# Variants of a minibinder against a peptidase M15A C-terminal domain-containing protein

The target is a peptidase M15A C-terminal domain-containing protein from Weeksellaceae.

Target sequence: MKKLIALSCLFSGIFASAQSQESYILAENTASSSTSITTKKITYDDHLMAAESFSIPIIKSFDDIEGLVVTKKLVAVPEEGNGYTIEKLTHSKAFLNNRAKSVLEKIASKFLDENNATITVTSLTRSEESQASLRRVNSNAAKGDSSHNYGASFDLSYTKFNNKYTYNKKHRDNLEAILKQLQEDGKIYYIKEYRQRCFHVTVRNPDQFKSTTL

Starting binder sequence: MSIKERIRALFKQLFVVDEAQKFVDDQIDAVKIRIAKIQSAGDAGSAAAKAEVARLQRKLRKLQAIAAPLEDPDEVLHEKVAKLYDELEEQKKQ

Here is the predicted structure of the unmutated complex.
Amino acid sequence: MKKLIALSCLFSGIFASAQSQESYILAENTASSSTSITTKKITYDDHLMAAESFSIPIIKSFDDIEGLVVTKKLVAVPEEGNGYTIEKLTHSKAFLNNRAKSVLEKIASKFLDENNATITVTSLTRSEESQASLRRVNSNAAKGDSSHNYGASFDLSYTKFNNKYTYNKKHRDNLEAILKQLQEDGKIYYIKEYRQRCFHVTVRNPDQFKSTTL
Amino acid sequence: MSIKERIRALFKQLFVVDEAQKFVDDQIDAVKIRIAKIQSAGDAGSAAAKAEVARLQRKLRKLQAIAAPLEDPDEVLHEKVAKLYDELEEQKKQ
Repeated sequence: MKKLIALSCLFSGIFASAQSQESYILAENTASSSTSITTKKITYDDHLMAAESFSIPIIKSFDDIEGLVVTKKLVAVPEEGNGYTIEKLTHSKAFLNNRAKSVLEKIASKFLDENNATITVTSLTRSEESQASLRRVNSNAAKGDSSHNYGASFDLSYTKFNNKYTYNKKHRDNLEAILKQLQEDGKIYYIKEYRQRCFHVTVRNPDQFKSTTL
Repeated sequence: MSIKERIRALFKQLFVVDEAQKFVDDQIDAVKIRIAKIQSAGDAGSAAAKAEVARLQRKLRKLQAIAAPLEDPDEVLHEKVAKLYDELEEQKKQ
């Protein structure tokens, strides 16, 4: 309690002296690996555009999922995989597009190899109906369309490892380091959601850039 | 209070820590982005550009010094939540 009060006072002083900052900068040069610094703040709009680039129709209700599986636009994600488990889902279903499933599996496998621990998936595909239901019980839920509505996004807990709520700063930081590298490589966007204690991850469509690589 | 009520009370305290961490982290990110933007510009070698980077690097160090102690209350509160979830699981066995 005492540290929280003292922090609030210090925080107010820093905020009062803050300068206006640009939120987004696009890196002009591919720097060496030792100088790869993000020059653009990633937004939820970036996530939405990335999700839309797969050309899968927005999922209005969970009834849409069966047809998308039949046409191979979505695939089932097992409840447990190499390095991950999916917790009980209340507002999403364990389906992703094929690329997003592959990226989830890569993140989980790499985390397991490096940390000898499993990560927890807390959300996957939501319908517009389930997004509206989520907004009624979670004031922090996104308003309007969500990248989760397209099968390209999943949420990874940074407080649940080995199927247990825990504090493990090293695991949290190592999970984020994996995500940062994938974002720098152009494979994903991610946003740390402090209130939900998760990383919101949206997978990017590799075909999105073919028209610009002549 | 019930175990669940105690968990909810801890999450209310965590909200304060979470908001402070987000604010400081956003400021740190904005400063890092600004530094990278100046260093990638055509006049990055100018005396004015170098002076502004130095000023921003000092601001960054001050922000990082504020961010570091936020981990202490974050750790304490999360450990208390974790213990209460363990107690809740043990209660279900009864």

All structures and binding effects described here are computed, and only experiments could confirm them.

## Candidate 1

Mutating the starting binder's Gln13 to Leu, Glu19 to Ile, Lys22 to Phe and Tyr85 to Val is predicted to diminish binding greatly. Lys22 in helix 1 originally rests against target Tyr194, and Tyr85 in helix 2 against target Tyr165. Valine may be too short to replace that ring, but the variant yields no reliable bound model in which to check. The start remains the working design.

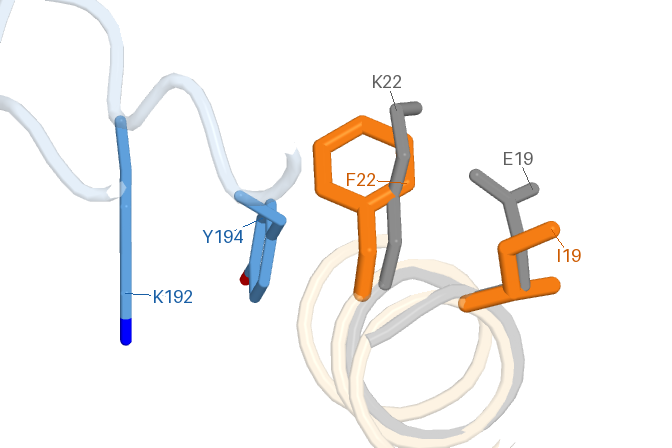
Lys22 to Phe and Glu19 to Ile, overlaid on the earlier pose near target Lys192 and Tyr194, with old side chains gray, new ones orange and target residues blue. Only one of the repeated predictions is pictured each time, with dashes for its possible hydrogen bonds; some don't hold up in repeat predictions, and the text doesn't count them.

## Candidate 2

The combination of Phe23 to Tyr, Ile33 to Arg and Asp72 to Gly is predicted to boost binding. In helix 1, Arg33 keeps isoleucine's contacts with target loop residues Thr39 and Lys41 and also reaches Lys40. Positions 23 and 72 make no consistent contact. The binder shifts, losing the salt bridge from Asp26 to target Lys41 and the packing of His78 against target Arg197. No mutation can be credited alone, and all three enter the working design.

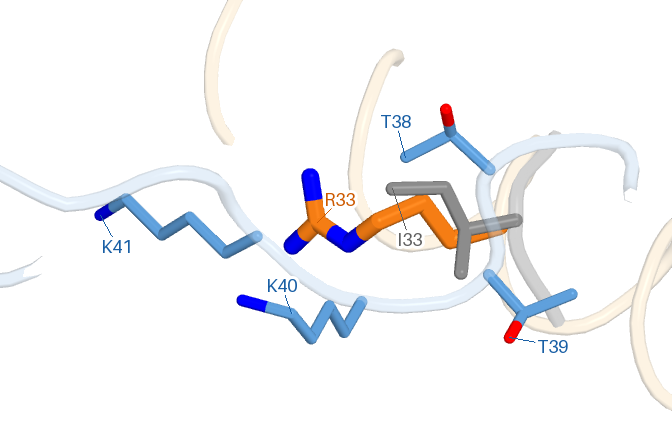
Ile33 to Arg beside target Thr38 through Lys41, with the old binder overlaid on the new pose.

## Candidate 3

With Lys22 to Met, Gln64 to Asn and Glu75 to Asp, the binder comes out far behind in the prediction. Lys22 loses its charge beside target Tyr194, and Glu75, which lies against target Tyr167, is shortened. Either could matter, but no dependable complex emerges to distinguish them.

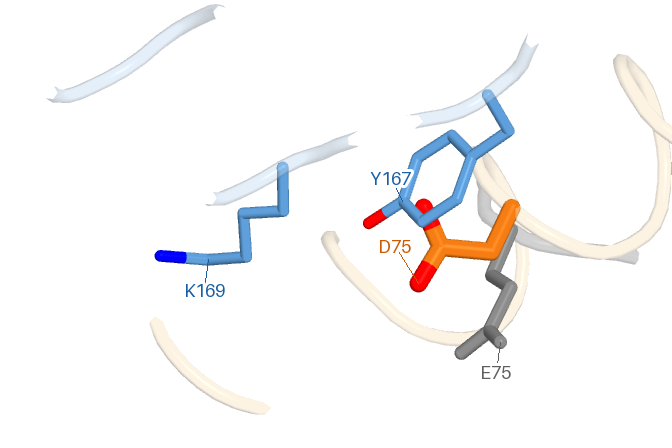
Glu75 to Asp, overlaid on the earlier pose near target Tyr167 and Lys169.

## Candidate 4

Phe11 to Ala, Asp18 to Asn and Gln64 to Arg are together predicted to be tolerated, with no net gain. Ala11 loses the ring's contacts with target Tyr165 and Arg197, and neutral Asn18 gives up a salt bridge, only grazing target Tyr194 and Arg197. Binder His78 regains contact with that arginine in the shifted pose, which may compensate. The working design is unchanged.

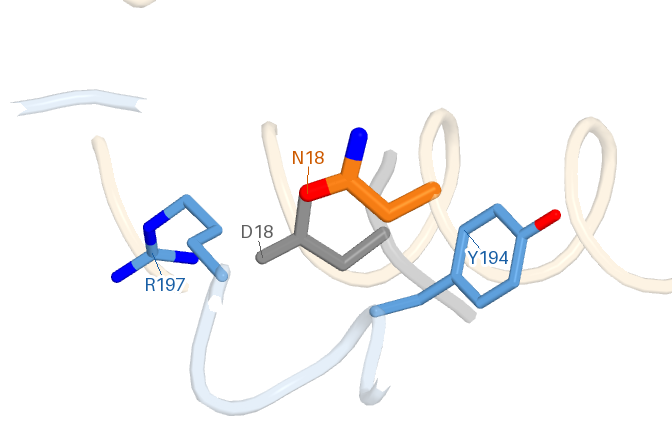
Asp18 to Asn beside target Tyr194 and Arg197.

## Candidate 5

The calculation strongly disfavors Leu14 to Arg combined with Asp18 to Glu and Tyr85 to Phe. Leu14 sits at the edge of target Tyr165 and Arg197, so arginine here could bring like charges together. Glu18 keeps its negative charge, while Phe85 lacks tyrosine's hydroxyl. Without a trustworthy pose, the cause stays uncertain.

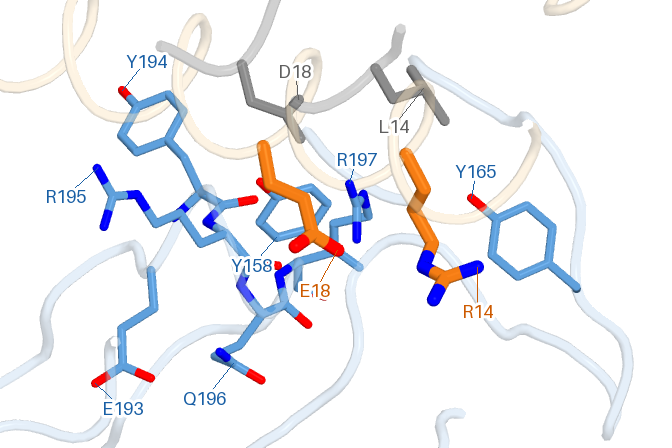
Asp18 to Glu and Leu14 to Arg, overlaid on the earlier pose near target Tyr165, Tyr194 and Arg197.

## Candidate 6

Changing Glu19 to Trp, His78 to Phe and Asp86 to Glu is predicted to be very damaging. In the working design, Glu19 pairs with target Arg195, His78 hydrogen-bonds to target Tyr165, and Asp86 pairs with target Lys164. Tryptophan cannot form the salt bridge, nor phenylalanine's ring the hydrogen bond, which may be why the binder cannot be placed reliably.

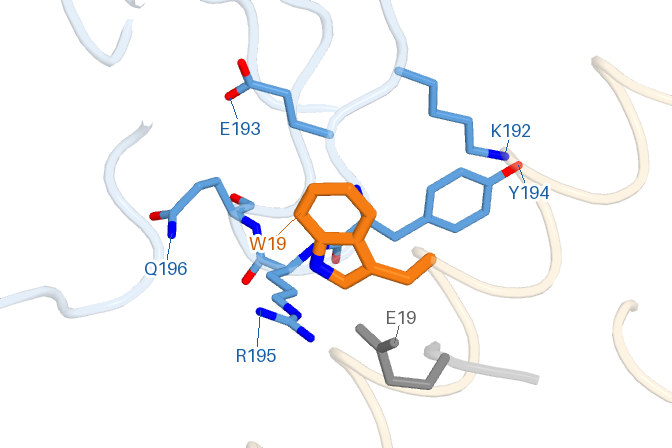
Glu19 to Trp, overlaid on the earlier pose near target Lys192 through Gln196.

## Candidate 7

Phe11 to Val with Asp25 to Ile is predicted to diminish binding sharply. Val11 leaves target Tyr165 and only brushes Arg197. Ile25 still meets target Tyr194 but loses aspartate's hydrogen bond to it, and binder Gln21 slips off the same ring. Since alanine at position 11 is tolerated in candidate 4, the mutation at 25 is the likelier cause.

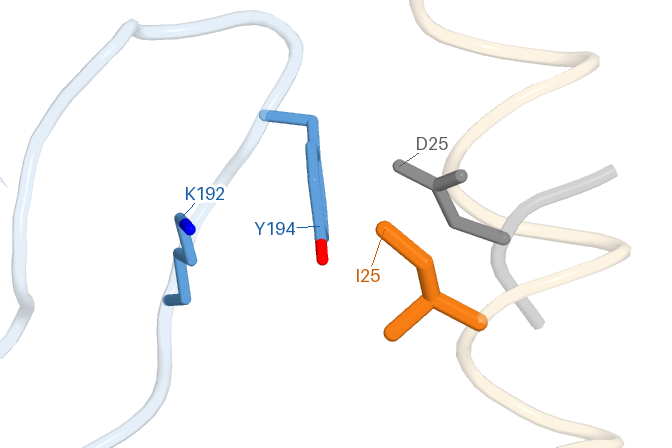
Asp25 to Ile beside target Lys192 and Tyr194.

## Candidate 8

A variant carrying Asp18 to Tyr, Glu19 to Gln, Gln57 to Phe and Gln64 to Ile falls far behind in the prediction. It removes the helix 1 acids that pair with target Arg197 and Arg195, whereas the two replaced glutamines have no regular target partner. Lost charge pairing is a plausible explanation, although no credible complex is obtained.

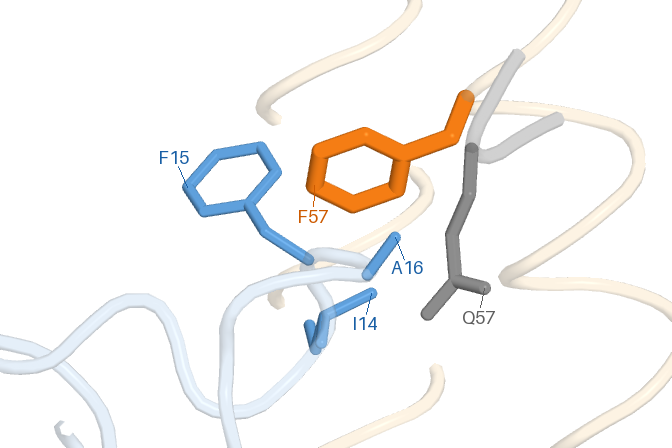
Gln57 to Phe, overlaid on the earlier pose near target Ile14, Phe15 and Ala16.

## Candidate 9

Mutating Phe11 to Met and Gln57 to Leu is predicted to be harmless but brings no advantage. Binder Met11 holds target Tyr165 while losing Arg197, and Leu57 meets the target's own Phe11. These changes may offset each other, and neither is carried forward.

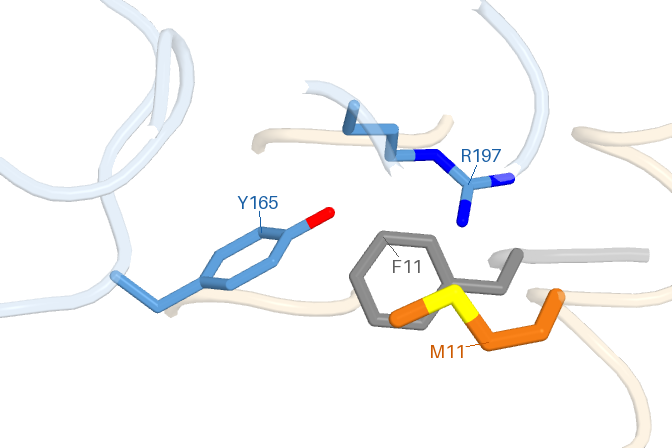
Binder Phe11 to Met beside target Tyr165 and Arg197.

## Candidate 10

Glu19 to Asp together with Arg33 to Ile is favored by the calculation. The shorter Asp19 keeps the salt bridge to target Arg195, and Ile33 covers target Thr39, Lys40 and Lys41 as arginine does. As the binder shifts, Asp18 gains contact with target Arg195 and His78 with target Arg197. Closer seating, or removal of a positive charge beside two lysines, could explain the gain. Both mutations join the working design.

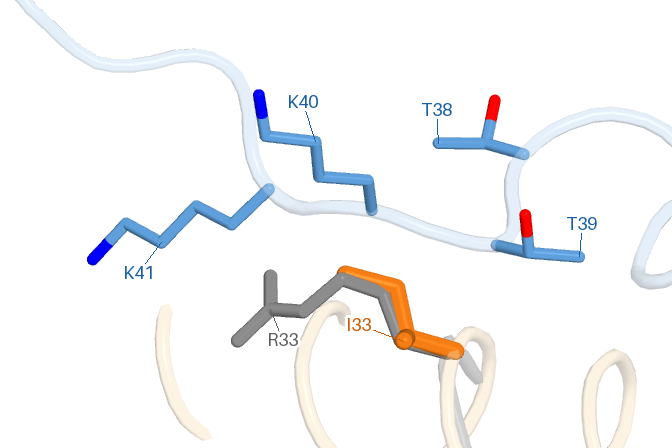
Arg33 to Ile beside target Thr38 through Lys41, with the old binder overlaid on the new pose.

## Candidate 11

The set of Asp26 to Ala, Ala36 to Gly and Glu71 to Gln is predicted to be harmful. Glu71 in helix 2 hydrogen-bonds to target Tyr167 and forms a salt bridge with Arg172. Neutral Gln71 loses both and merely skims target Lys169. Positions 26 and 36 have only marginal contacts to lose, which points to the missing acid, though glycine may also loosen helix 1.

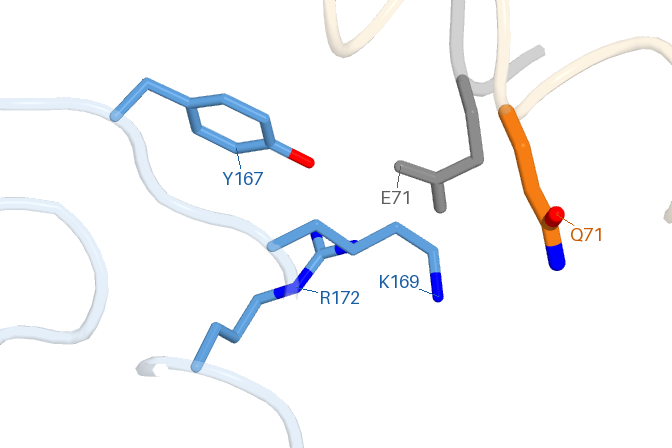
Glu71 to Gln beside target Tyr167, Lys169 and Arg172.

## Candidate 12

Phe15 to Ala, Asp18 to Glu, Tyr23 to Phe and Glu79 to Lys are jointly predicted to be advantageous. The longer Glu18 now lies along target Arg197 as well as pairing with its charge, keeping contact with Tyr194 but not Arg195. Small Ala15 still reaches target Arg195, and Lys79 settles against target Tyr167, which glutamate hardly meets. Phe23 drops a contact that Tyr23 makes with target Phe15 in this comparison.

Better packing at 18 and 79 may underlie the gain, though neither is tested alone. The result also suggests that Glu18 is not by itself the problem in candidate 5. All four mutations pass into the working design.

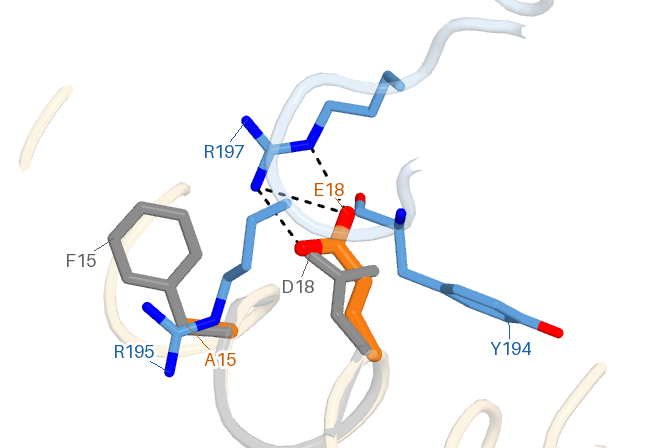
Asp18 to Glu and Phe15 to Ala near target Tyr194, Arg195 and Arg197, with the old binder overlaid on the new pose.

## Candidate 13

With Lys22 to Tyr and Ala36 to Leu, the binder comes out behind in the prediction. Tyr22 stays against target Tyr194, while Leu36 trades faint contacts with target Ile37 through Thr39 for packing against target Ile25 and Leu26. The pose moves, restoring the bridge from Asp26 to target Lys41 but separating Glu71 from target Tyr167 and Lys169. The losses on helix 2 may outweigh the new contacts.

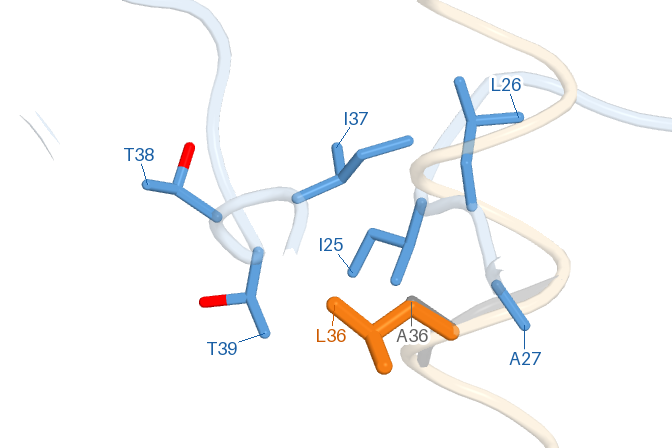
Ala36 to Leu near target Ile25, Leu26 and Ile37 through Thr39, with the old binder overlaid on the new pose.

## Candidate 14

The calculation disfavors Phe11 to Tyr combined with Glu18 to Asp and Phe23 to Pro. Tyr11 preserves the ring contacts, and Asp18 keeps the salt bridge to target Arg197 but no longer lies along it. Pro23 makes no lasting contact, yet proline tends to distort a helix. That could contribute to the shift that detaches binder Glu71 from target Tyr167, Lys169 and Arg172.

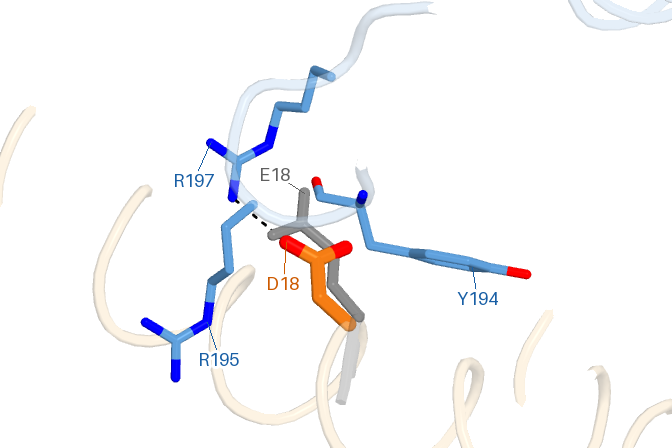
Glu18 to Asp beside target Tyr194, Arg195 and Arg197.

## Candidate 15

Pairing Lys22 to Tyr with Val81 to Arg is predicted to be highly damaging. Both positions keep their target partners, Tyr194 and Tyr165 respectively. However, binder Phe11 loses target Tyr165 and Asp74 loses its bridge to target Arg172, even as Asp26 regains target Lys41. Tyr22 accompanies a smaller setback in candidate 13, suggesting that the long, charged Arg81 disturbs the packing around target Tyr165.

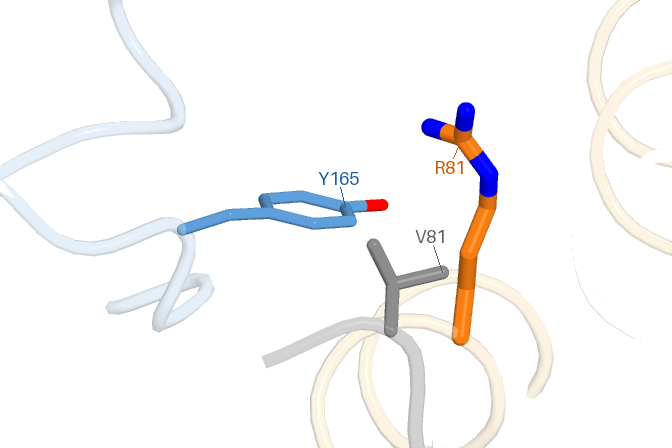
Val81 to Arg beside target Tyr165.

## Candidate 16

Mutating Phe11 to His, Ala36 to Gln and Glu75 to Tyr is predicted to diminish binding. His11 keeps target Arg197 but loses Tyr165, Gln36 remains peripheral, and Tyr75 still rests on target Tyr167. Again Asp26 gains its bridge to target Lys41, while Glu71 parts from target Tyr167, Lys169 and Arg172, an exchange that appears unfavorable.

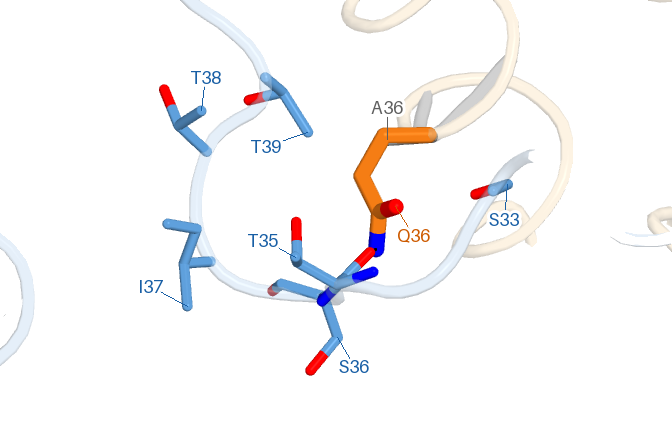
Ala36 to Gln near target Ile37, Thr38 and Thr39, with the old binder overlaid on the new pose.

## Final design and interface preferences

Candidate 12 is the best design overall and comes out far ahead of the start in the prediction, with a confidently modelled interface. Its net mutations are Phe15 to Ala, Asp18 to Glu, Glu19 to Asp, Asp72 to Gly and Glu79 to Lys.

Final binder sequence: MSIKERIRALFKQLAVVEDAQKFVDDQIDAVKIRIAKIQSAGDAGSAAAKAEVARLQRKLRKLQAIAAPLEGPDEVLHKKVAKLYDELEEQKKQ

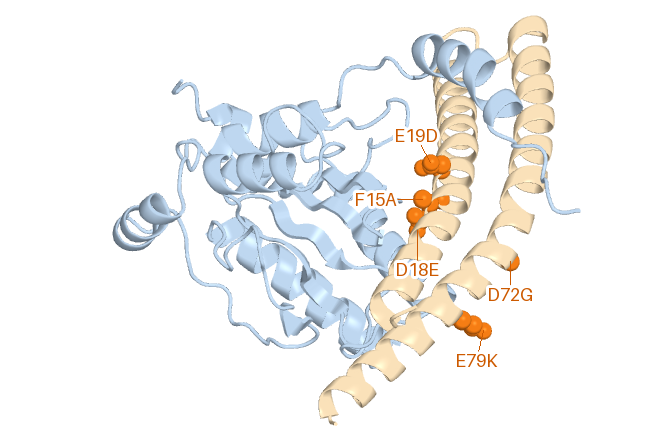
The final complex, with the target pale blue, the binder pale orange and side chains that differ from the start as orange spheres.

On binder helix 1, the predictions favor acids facing the target's arginines, with Glu18 at Arg197 and Asp19 at Arg195. Target Tyr194 is held by Gln21, Lys22 and a hydrogen bond from Asp25. Alanine suffices at position 15, and Ile33 suits the target loop from Thr39 to Lys41.

On helix 2, they favor the acids Glu71 and Asp74 opposite target Arg172, and the long side chains of Glu75 and Lys79 against target Tyr167. Target Tyr165 takes a hydrogen bond from His78 and uncharged packing from Val81, Ala82 and Tyr85, joined by the more replaceable Phe11 of helix 1.

Because every candidate combines mutations, the cautions are inferences. The predictions disfavor variants with hydrophobic replacements at binder positions 19, 25 or 78, arginine at 14 or 81, proline at 23, or loss of Lys22 or Glu71. They also favor keeping the helix 2 acids engaged over gaining a salt bridge to target Lys41.